# An antibody Fv against a halobacterial IS5 family transposase

Target, IS5 family transposase from Halobacteria (possibly a single domain): MASLRRLAWMCRNLAKQHVDDPDVPAAPDGADGYAQWTQIALILFRVELEKSLRETEDYLNEMPGVLAVFDLDEAPHYSSFCRWENEYRMRELRRLLRA

Starting Fv, with heavy chain (HC) and light chain (LC) each numbered sequentially: VH: QVQLQESGPGLVAPSQSLSITCTVSGFSLTRYLVNWVRQPPGKGLEWLGMISRRGNTRYNSALKSRLSISKDNSKSQVFLKMNSLHTDDTARYYCARITAKGIDYWGQGTTLTVSS VL: DIVLTQSPASLSASVGETVTITCRASGNEDLHIAWYQQKQGKSPQLLVYSATKLEDGVPSRFSGSGSGTQYSLKINSLQPEDFGSYYCQHLNYYPLTFGGGTKLEIK

Predicted structure:
Amino acid sequence: MASLRRLAWMCRNLAKQHVDDPDVPAAPDGADGYAQWTQIALILFRVELEKSLRETEDYLNEMPGVLAVFDLDEAPHYSSFCRWENEYRMRELRRLLRA
Amino acid sequence: QVQLQESGPGLVAPSQSLSITCTVSGFSLTRYLVNWVRQPPGKGLEWLGMISRRGNTRYNSALKSRLSISKDNSKSQVFLKMNSLHTDDTARYYCARITAKGIDYWGQGTTLTVSS
Amino acid sequence: DIVLTQSPASLSASVGETVTITCRASGNEDLHIAWYQQKQGKSPQLLVYSATKLEDGVPSRFSGSGSGTQYSLKINSLQPEDFGSYYCQHLNYYPLTFGGGTKLEIK
Repeated sequence: MASLRRLAWMCRNLAKQHVDDPDVPAAPDGADGYAQWTQIALILFRVELEKSLRETEDYLNEMPGVLAVFDLDEAPHYSSFCRWENEYRMRELRRLLRA
Repeated sequence: QVQLQESGPGLVAPSQSLSITCTVSGFSLTRYLVNWVRQPPGKGLEWLGMISRRGNTRYNSALKSRLSISKDNSKSQVFLKMNSLHTDDTARYYCARITAKGIDYWGQGTTLTVSS
Repeated sequence: DIVLTQSPASLSASVGETVTITCRASGNEDLHIAWYQQKQGKSPQLLVYSATKLEDGVPSRFSGSGSGTQYSLKINSLQPEDFGSYYCQHLNYYPLTFGGGTKLEIK
């Protein structure tokens, strides 16, 4: 299987293809706001890993090389994932992951 | 203009403790991560640890029991503390800003000599 | 911990020559590799990030390459200001270890 960095690149590319503004910086306002492509990429990454929201935050913070694929140096707090996954149509996002 | 400046004691006796202060300007510690790196005389770079925007820390595995990194966001200061000093801890100590690209800005470093 | 082995440890070259410095990683693939230049008596400076991308302001005679466990820094048409030490670093997992360094001296 591909490395976690390769999975992260796939999630980034799928997310950027899905949004209208793929070139917006990942975290223009830091912890207060993340670009839509970044939110989607991180959701896709969590879904593929099959980890909880808290586990995903902790996992990402141990792997700055994976964070760097998302143009990040620190993981979003797990409550951000919770908020995003309640706001997005998760069926639509999961379909992006189908081969 | 991004700047980092280290200030430390210069000379310390073995078994005592080191405290170095890194004062930053041109960026906020609430938005950027800081690393500590040291370099013994005539030798290579050794990563010591980091402190995240939210204050989480990571340390070099071999030195973890002796290191402590903290910060004061309002004073724009990062602190490195090291206990139980040995002569092998003699080095130039750098604080440096790190991003997803790597370490993009380094302080000038401050020399620590551990000697009787 | 990921161990980075740089070679050569030291290198003598003349102005105008092309040199290549290598960085080999223990047991990992697809590393996030950065390269730094340190002139004598000065702090290191970032040259290359993500293995191949030049930091702003770095001359185009510098280039990074590699994948998997082996990475290289190439300096074309060596200039007097290029002498000093060069370090690779990985940024995949903590600790963010450096290679042992390569000292580049003028012949």

All structures and binding effects here were computed rather than measured, and may be mistaken.

## The acidic loop and the Pro64 patch

Following HC R53N and LC H32G in round 1, the complex showed greatly impaired predicted binding. HC Arg53, in CDR-H2, had formed salt bridges with target Asp73 and Glu74, while LC His32 only grazed target Arg5 and Ala68. The variant could not be placed reliably. Losing a positive charge beside the acidic loop was a plausible cause, though the substitutions were not separated.

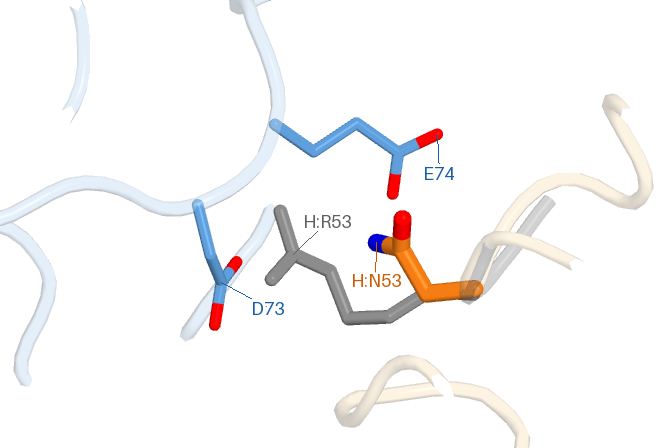
HC R53N overlaid on the earlier pose near Asp73 and Glu74, with the old side chain gray, the new one orange and target residues blue. In every panel, a dashed line is a polar contact in that particular model; the description keeps to bonds found in a majority of the models.

Round 2 evaluated HC A100Y with LC L96F, which helped predicted binding. In CDR-H3, Ala100 had touched target Ala68 and Asp71, and tyrosine extended that contact to Leu72 and Asp73. In CDR-L3, Phe96 packed against target Pro64, which leucine had scarcely reached. Either ring may have helped by filling space, and the pair became the new reference.

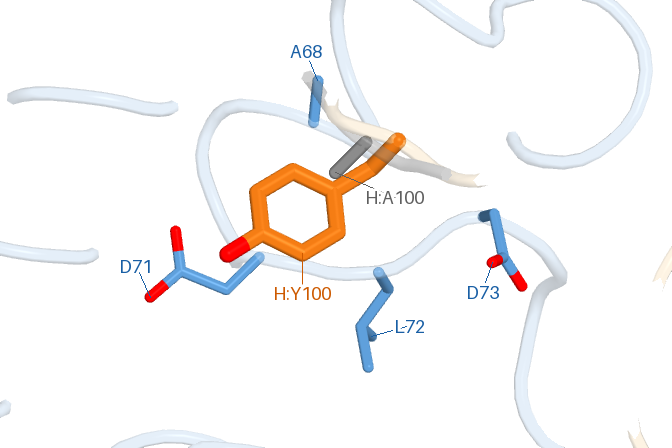
HC A100Y beside target Ala68, Asp71, Leu72 and Asp73.

When LC Y94F was introduced in round 3, the modelled complex was far weaker. Tyr94 had rested against target Pro64, and the variant had no dependable pose. Only a hydroxyl was removed, so that ring contact did not explain the loss.

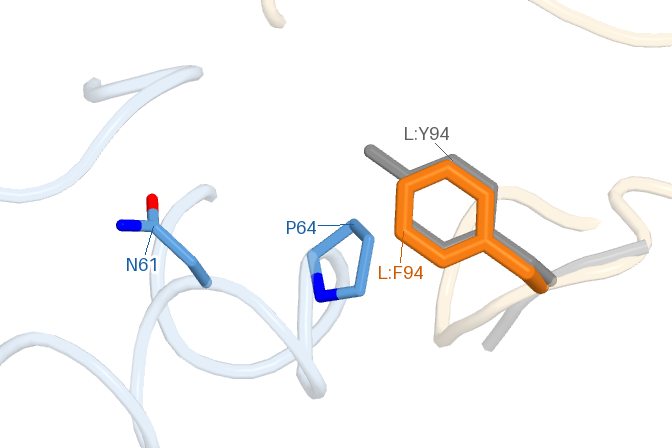
LC Y94F overlaid on the earlier pose near target Asn61 and Pro64.

With HC R53G and LC E29I in round 4, the Fv was predicted to bind much more loosely. Glycine removed the side chain that paired with target Asp73 and Glu74, and isoleucine replaced a glutamate lying against target Met1 and Ala2. No reliable pose emerged, and either substitution could have been responsible.

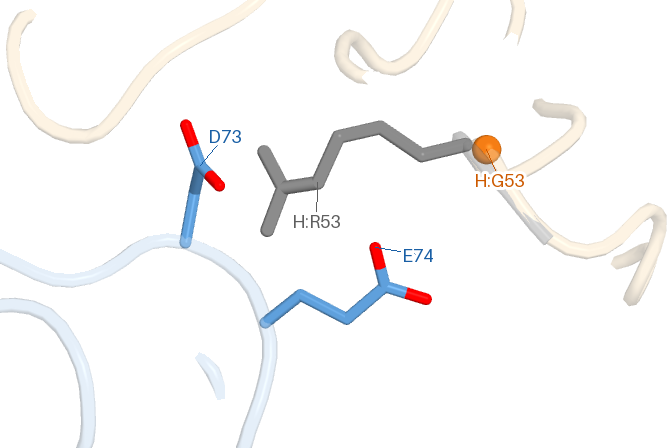
HC R53G overlaid on the earlier pose near target Asp73 and Glu74.

HC Y100D, in round 5, likely made the Fv a far looser binder than the reference. The model no longer settled on a pose. Aspartate gave up the ring's broad packing and would have brought a negative charge near target Asp71 and Asp73, probably a poor match on both grounds.

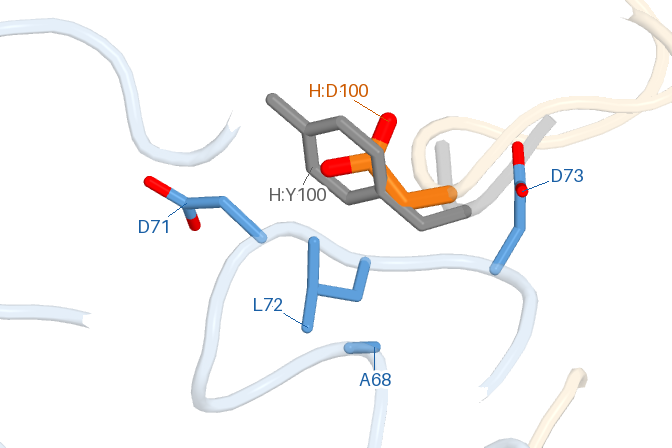
HC Y100D overlaid on the earlier pose near target Ala68, Asp71, Leu72 and Asp73.

## The rim around Arg5 and Asn61

Following HC N56R, LC H32Q and LC N92D in round 6, predicted binding was about unchanged, and the reference stayed. HC Arg56 reached target Asn61, where asparagine had made no steady contact. LC Gln32 added a hydrogen bond to target Arg5, and LC Asp92 kept the backbone bond to target Gly65. However, HC Tyr100 slipped off target Asp73 and LC Glu29 left the target's N-terminus, so gains and losses may have cancelled.

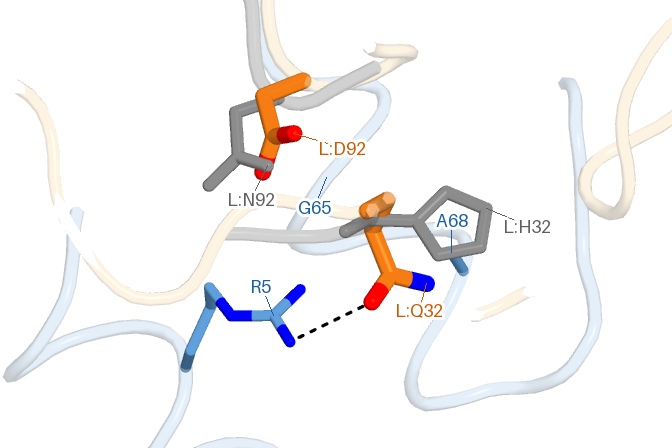
LC N92D and H32Q with target Arg5, Gly65 and Ala68.

Round 7 evaluated LC E55A, which neither helped nor hurt predicted binding appreciably and was not kept. This CDR-L2 position made no lasting target contact as either glutamate or alanine.

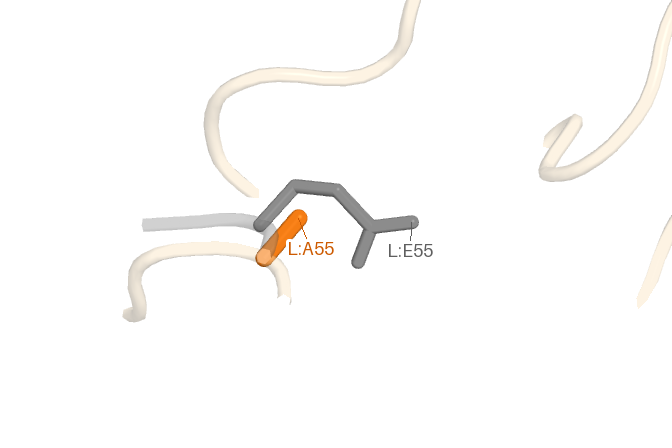
LC E55A, with no target residue close enough to draw.

When HC R53P, N56R and I98A were introduced in round 8, the modelled complex was tighter, and it became the reference. Pro53 gave up the salt bridges to target Asp73 and Glu74, but Arg56 now paired with Glu74 and hydrogen-bonded to target Asn61. Ala98 lost only a marginal touch on Asp73. HC Arg54 and Tyr100 gained backbone hydrogen bonds to Glu74 and Asp73, respectively, and LC Asp30 formed a salt bridge with target Arg5.

Arg53 was therefore replaceable in this setting. Arg56 may have supplied the charge missing in rounds 1 and 4, or proline may have steadied the loop, but no substitution could be credited alone.

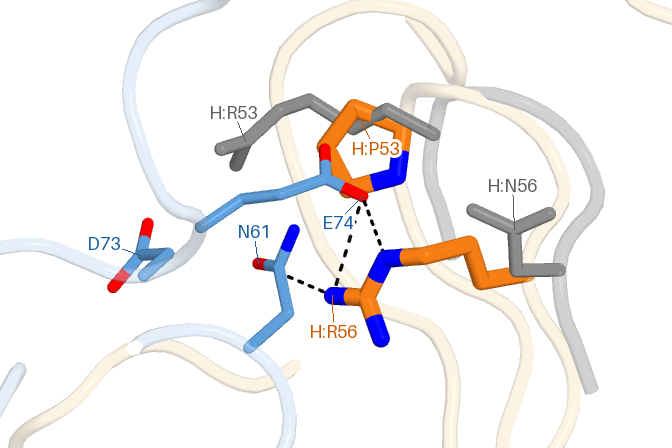
HC R53P and N56R with target Asn61, Asp73 and Glu74.

## The light-chain face and neighbouring CDR-H3

With HC Y100M, LC D30Y and LC Y93P in round 9, the Fv was expected to bind far more loosely. The substitutions removed the HC ring lying along target Asp71 and Leu72, the LC charge paired with target Arg5, and the LC ring against target Met1. No trustworthy pose remained to show which loss mattered most.

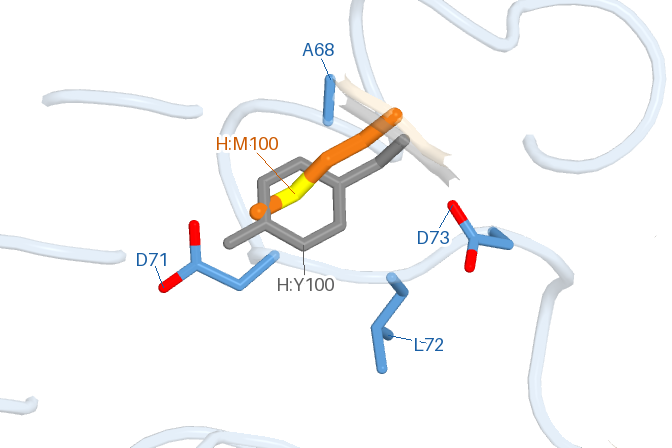
HC Y100M near target Ala68, Asp71, Leu72 and Asp73.

LC L91F with Y94L, in round 10, likely made the Fv a much looser binder. Leu91 had bonded backbone to backbone with target Gly65, and Tyr94 had covered target Pro64. The variant could not be positioned with confidence, perhaps because both changes disturbed the fit of CDR-L3.

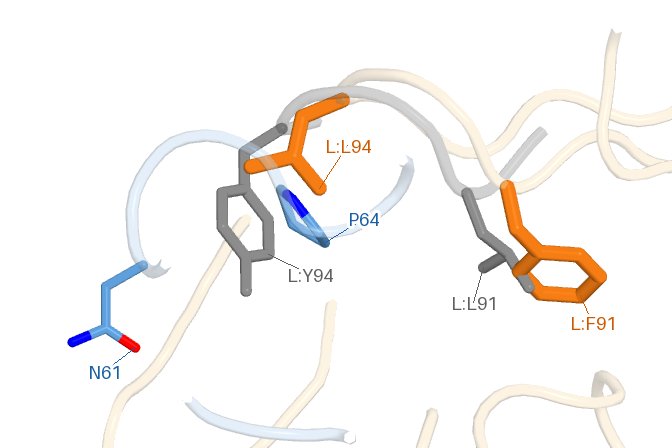
LC L91F and Y94L near target Asn61 and Pro64.

Following LC H32Q alone in round 11, the complex showed improved predicted binding and became the reference. Histidine had only brushed target Arg5 and Ala68, whereas glutamine hydrogen-bonded to Arg5 and packed against Ala68. Its flexible amide probably reached the arginine more readily than the ring could. The same substitution had been part of the neutral round 6, where its partners or the different background may have masked a benefit.

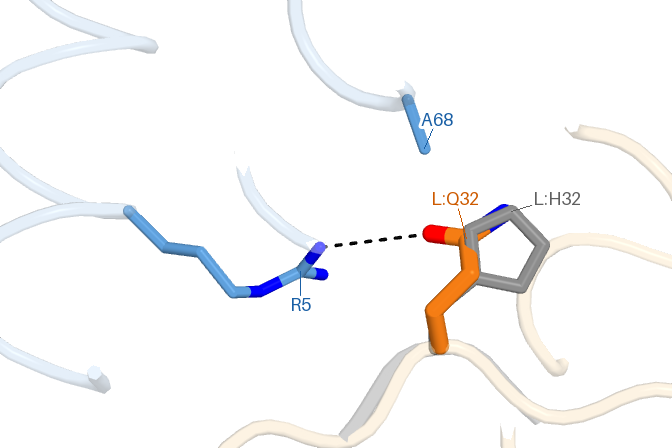
LC H32Q with target Arg5 and Ala68.

Round 12 evaluated LC Y94F on this reference, where it badly hurt predicted binding. Phenylalanine still lay against target Pro64, but the pose shifted. HC Arg56 lost its salt bridge to target Glu74, and LC Asp30 lost its packing on target Arg5. Together with round 3, this suggested that the hydroxyl helped set the binding orientation, although no target hydrogen bond to it was seen.

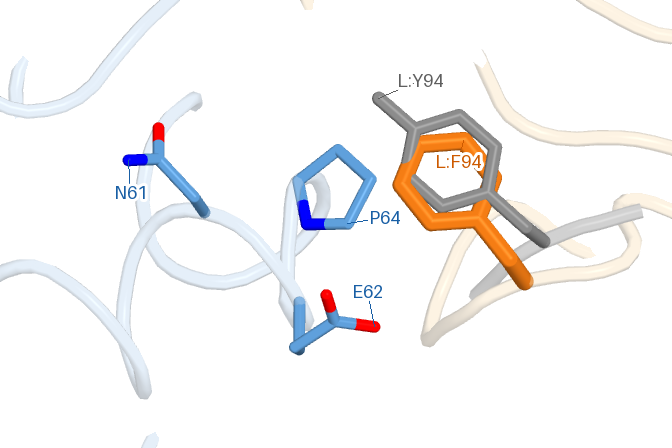
LC Y94F with target Asn61, Glu62 and Pro64.

When LC E29L was introduced in round 13, the modelled complex was much weaker. Glutamate had barely reached target Ala2, and leucine made no steady contact. Elsewhere, HC Arg56 lost its salt bridge to target Glu74, LC Leu91 lost its bond to target Gly65, and LC Gln32 traded packing on target Ala68 for Arg5. The effect seemed indirect, possibly through the shape of CDR-L1, and raised the possibility that E29I had contributed in round 4.

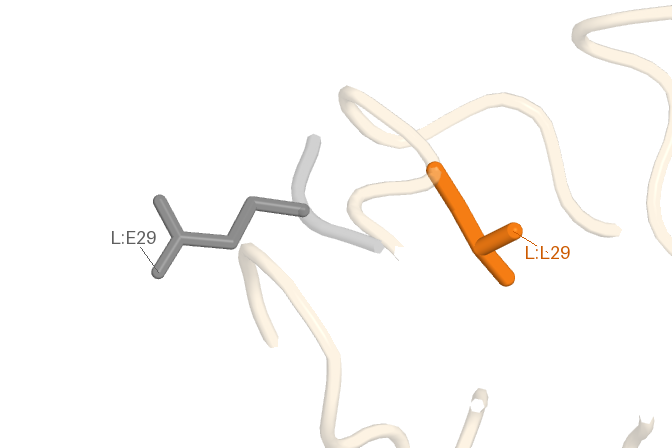
LC E29L, with the old binder overlaid on the new pose and no target residue close enough to draw.

## Contacts from Glu62 to Glu74

With HC R58G and Y100F in round 14, the Fv was predicted to bind more loosely. Phe100 retained the tyrosine's contacts, while Gly58 lost the salt bridge to target Glu62, and LC Asp30 stopped packing on target Arg5. The missing salt bridge was the likelier cause, though it was not tested alone.

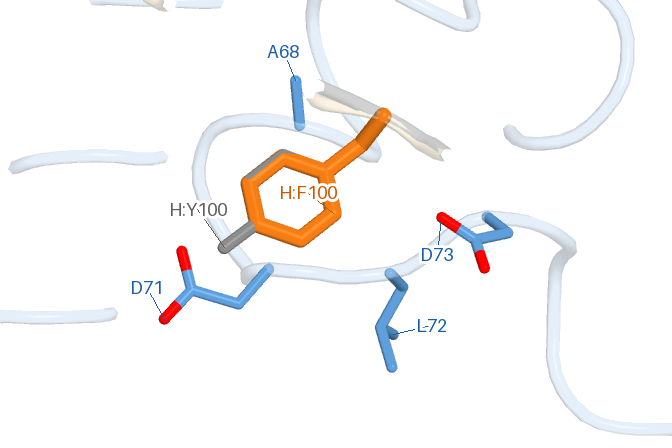
HC Y100F with target Ala68, Asp71, Leu72 and Asp73.

LC L91F alone, in round 15, likely made the Fv a looser binder than the reference. The backbone bond to target Gly65 survived, so the contacts offered no explanation. The larger ring may have fitted poorly within the antibody itself.

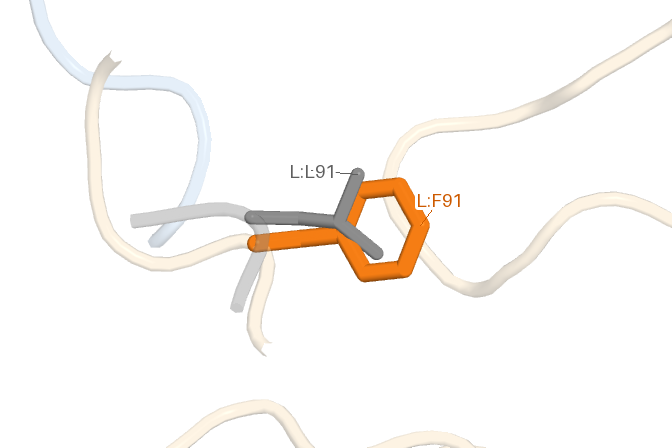
LC L91F, with no target residue close enough to draw.

Following HC L33F in round 16, the complex showed severely impaired predicted binding. In CDR-H1, leucine had packed on target Asp73, and phenylalanine also reached Glu74. HC Arg54 exchanged its backbone bond to Glu74 for a salt bridge, and LC Asp30 lost packing on target Arg5. The extra bulk may have nudged the acidic loop out of its preferred fit.

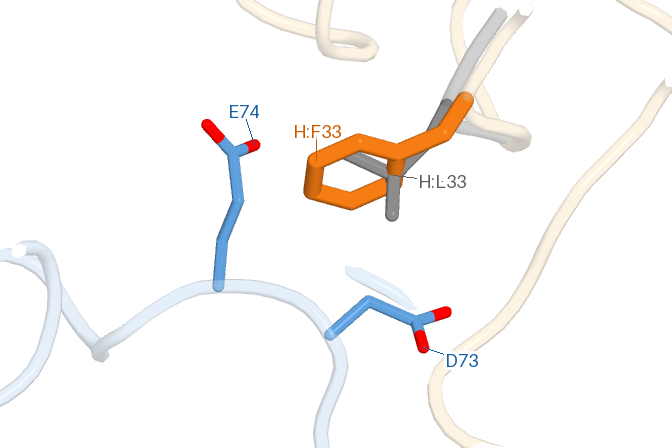
HC L33F with target Asp73 and Glu74.

## The whole interface

The best design came from round 11 and carried HC R53P, N56R, I98A and A100Y with LC H32Q and L96F. It had a confidently modelled interface and far better predicted binding than the starting Fv.

Its sequence: VH: QVQLQESGPGLVAPSQSLSITCTVSGFSLTRYLVNWVRQPPGKGLEWLGMISPRGRTRYNSALKSRLSISKDNSKSQVFLKMNSLHTDDTARYYCARATYKGIDYWGQGTTLTVSS VL: DIVLTQSPASLSASVGETVTITCRASGNEDLQIAWYQQKQGKSPQLLVYSATKLEDGVPSRFSGSGSGTQYSLKINSLQPEDFGSYYCQHLNYYPFTFGGGTKLEIK

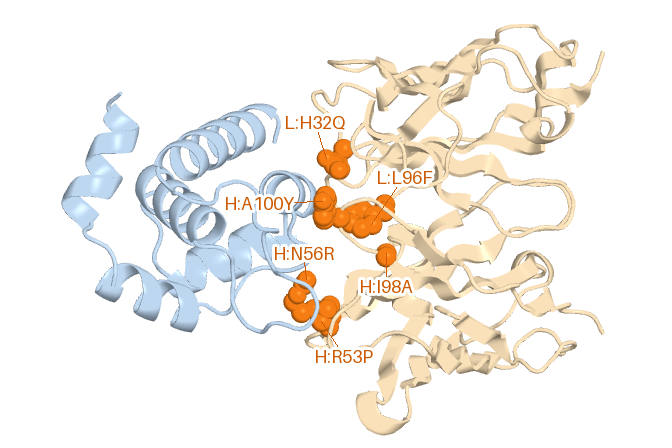
The final complex, with the target pale blue, the binder pale orange and side chains that differ from the start as orange spheres.

The predictions favored a positively charged, hydrogen-bonding CDR-H2 against the target's acidic face. HC Ser52, Arg54 and Arg56 converged on target Glu74, and HC Arg58 paired with target Glu62. They also favored an aromatic ring at HC 100 along target Ala68, Asp71 and Leu72, with leucine at HC 33 against target Asp73.

On the light chain, the preferred arrangement held target Arg5 with acidic Asp30 and the amide of Gln32. LC Tyr94 and Phe96 covered target Pro64, LC Tyr93 met target Met1, and the backbone of LC 91 and 92 bonded to target Gly65.

The predictions argued against a negative charge at HC 100, phenylalanine at HC 33 or LC 91, leucine at LC 29, and removing the hydroxyl of LC Tyr94. More tentatively, they disfavored stripping arginine from CDR-H2 without another to take its place.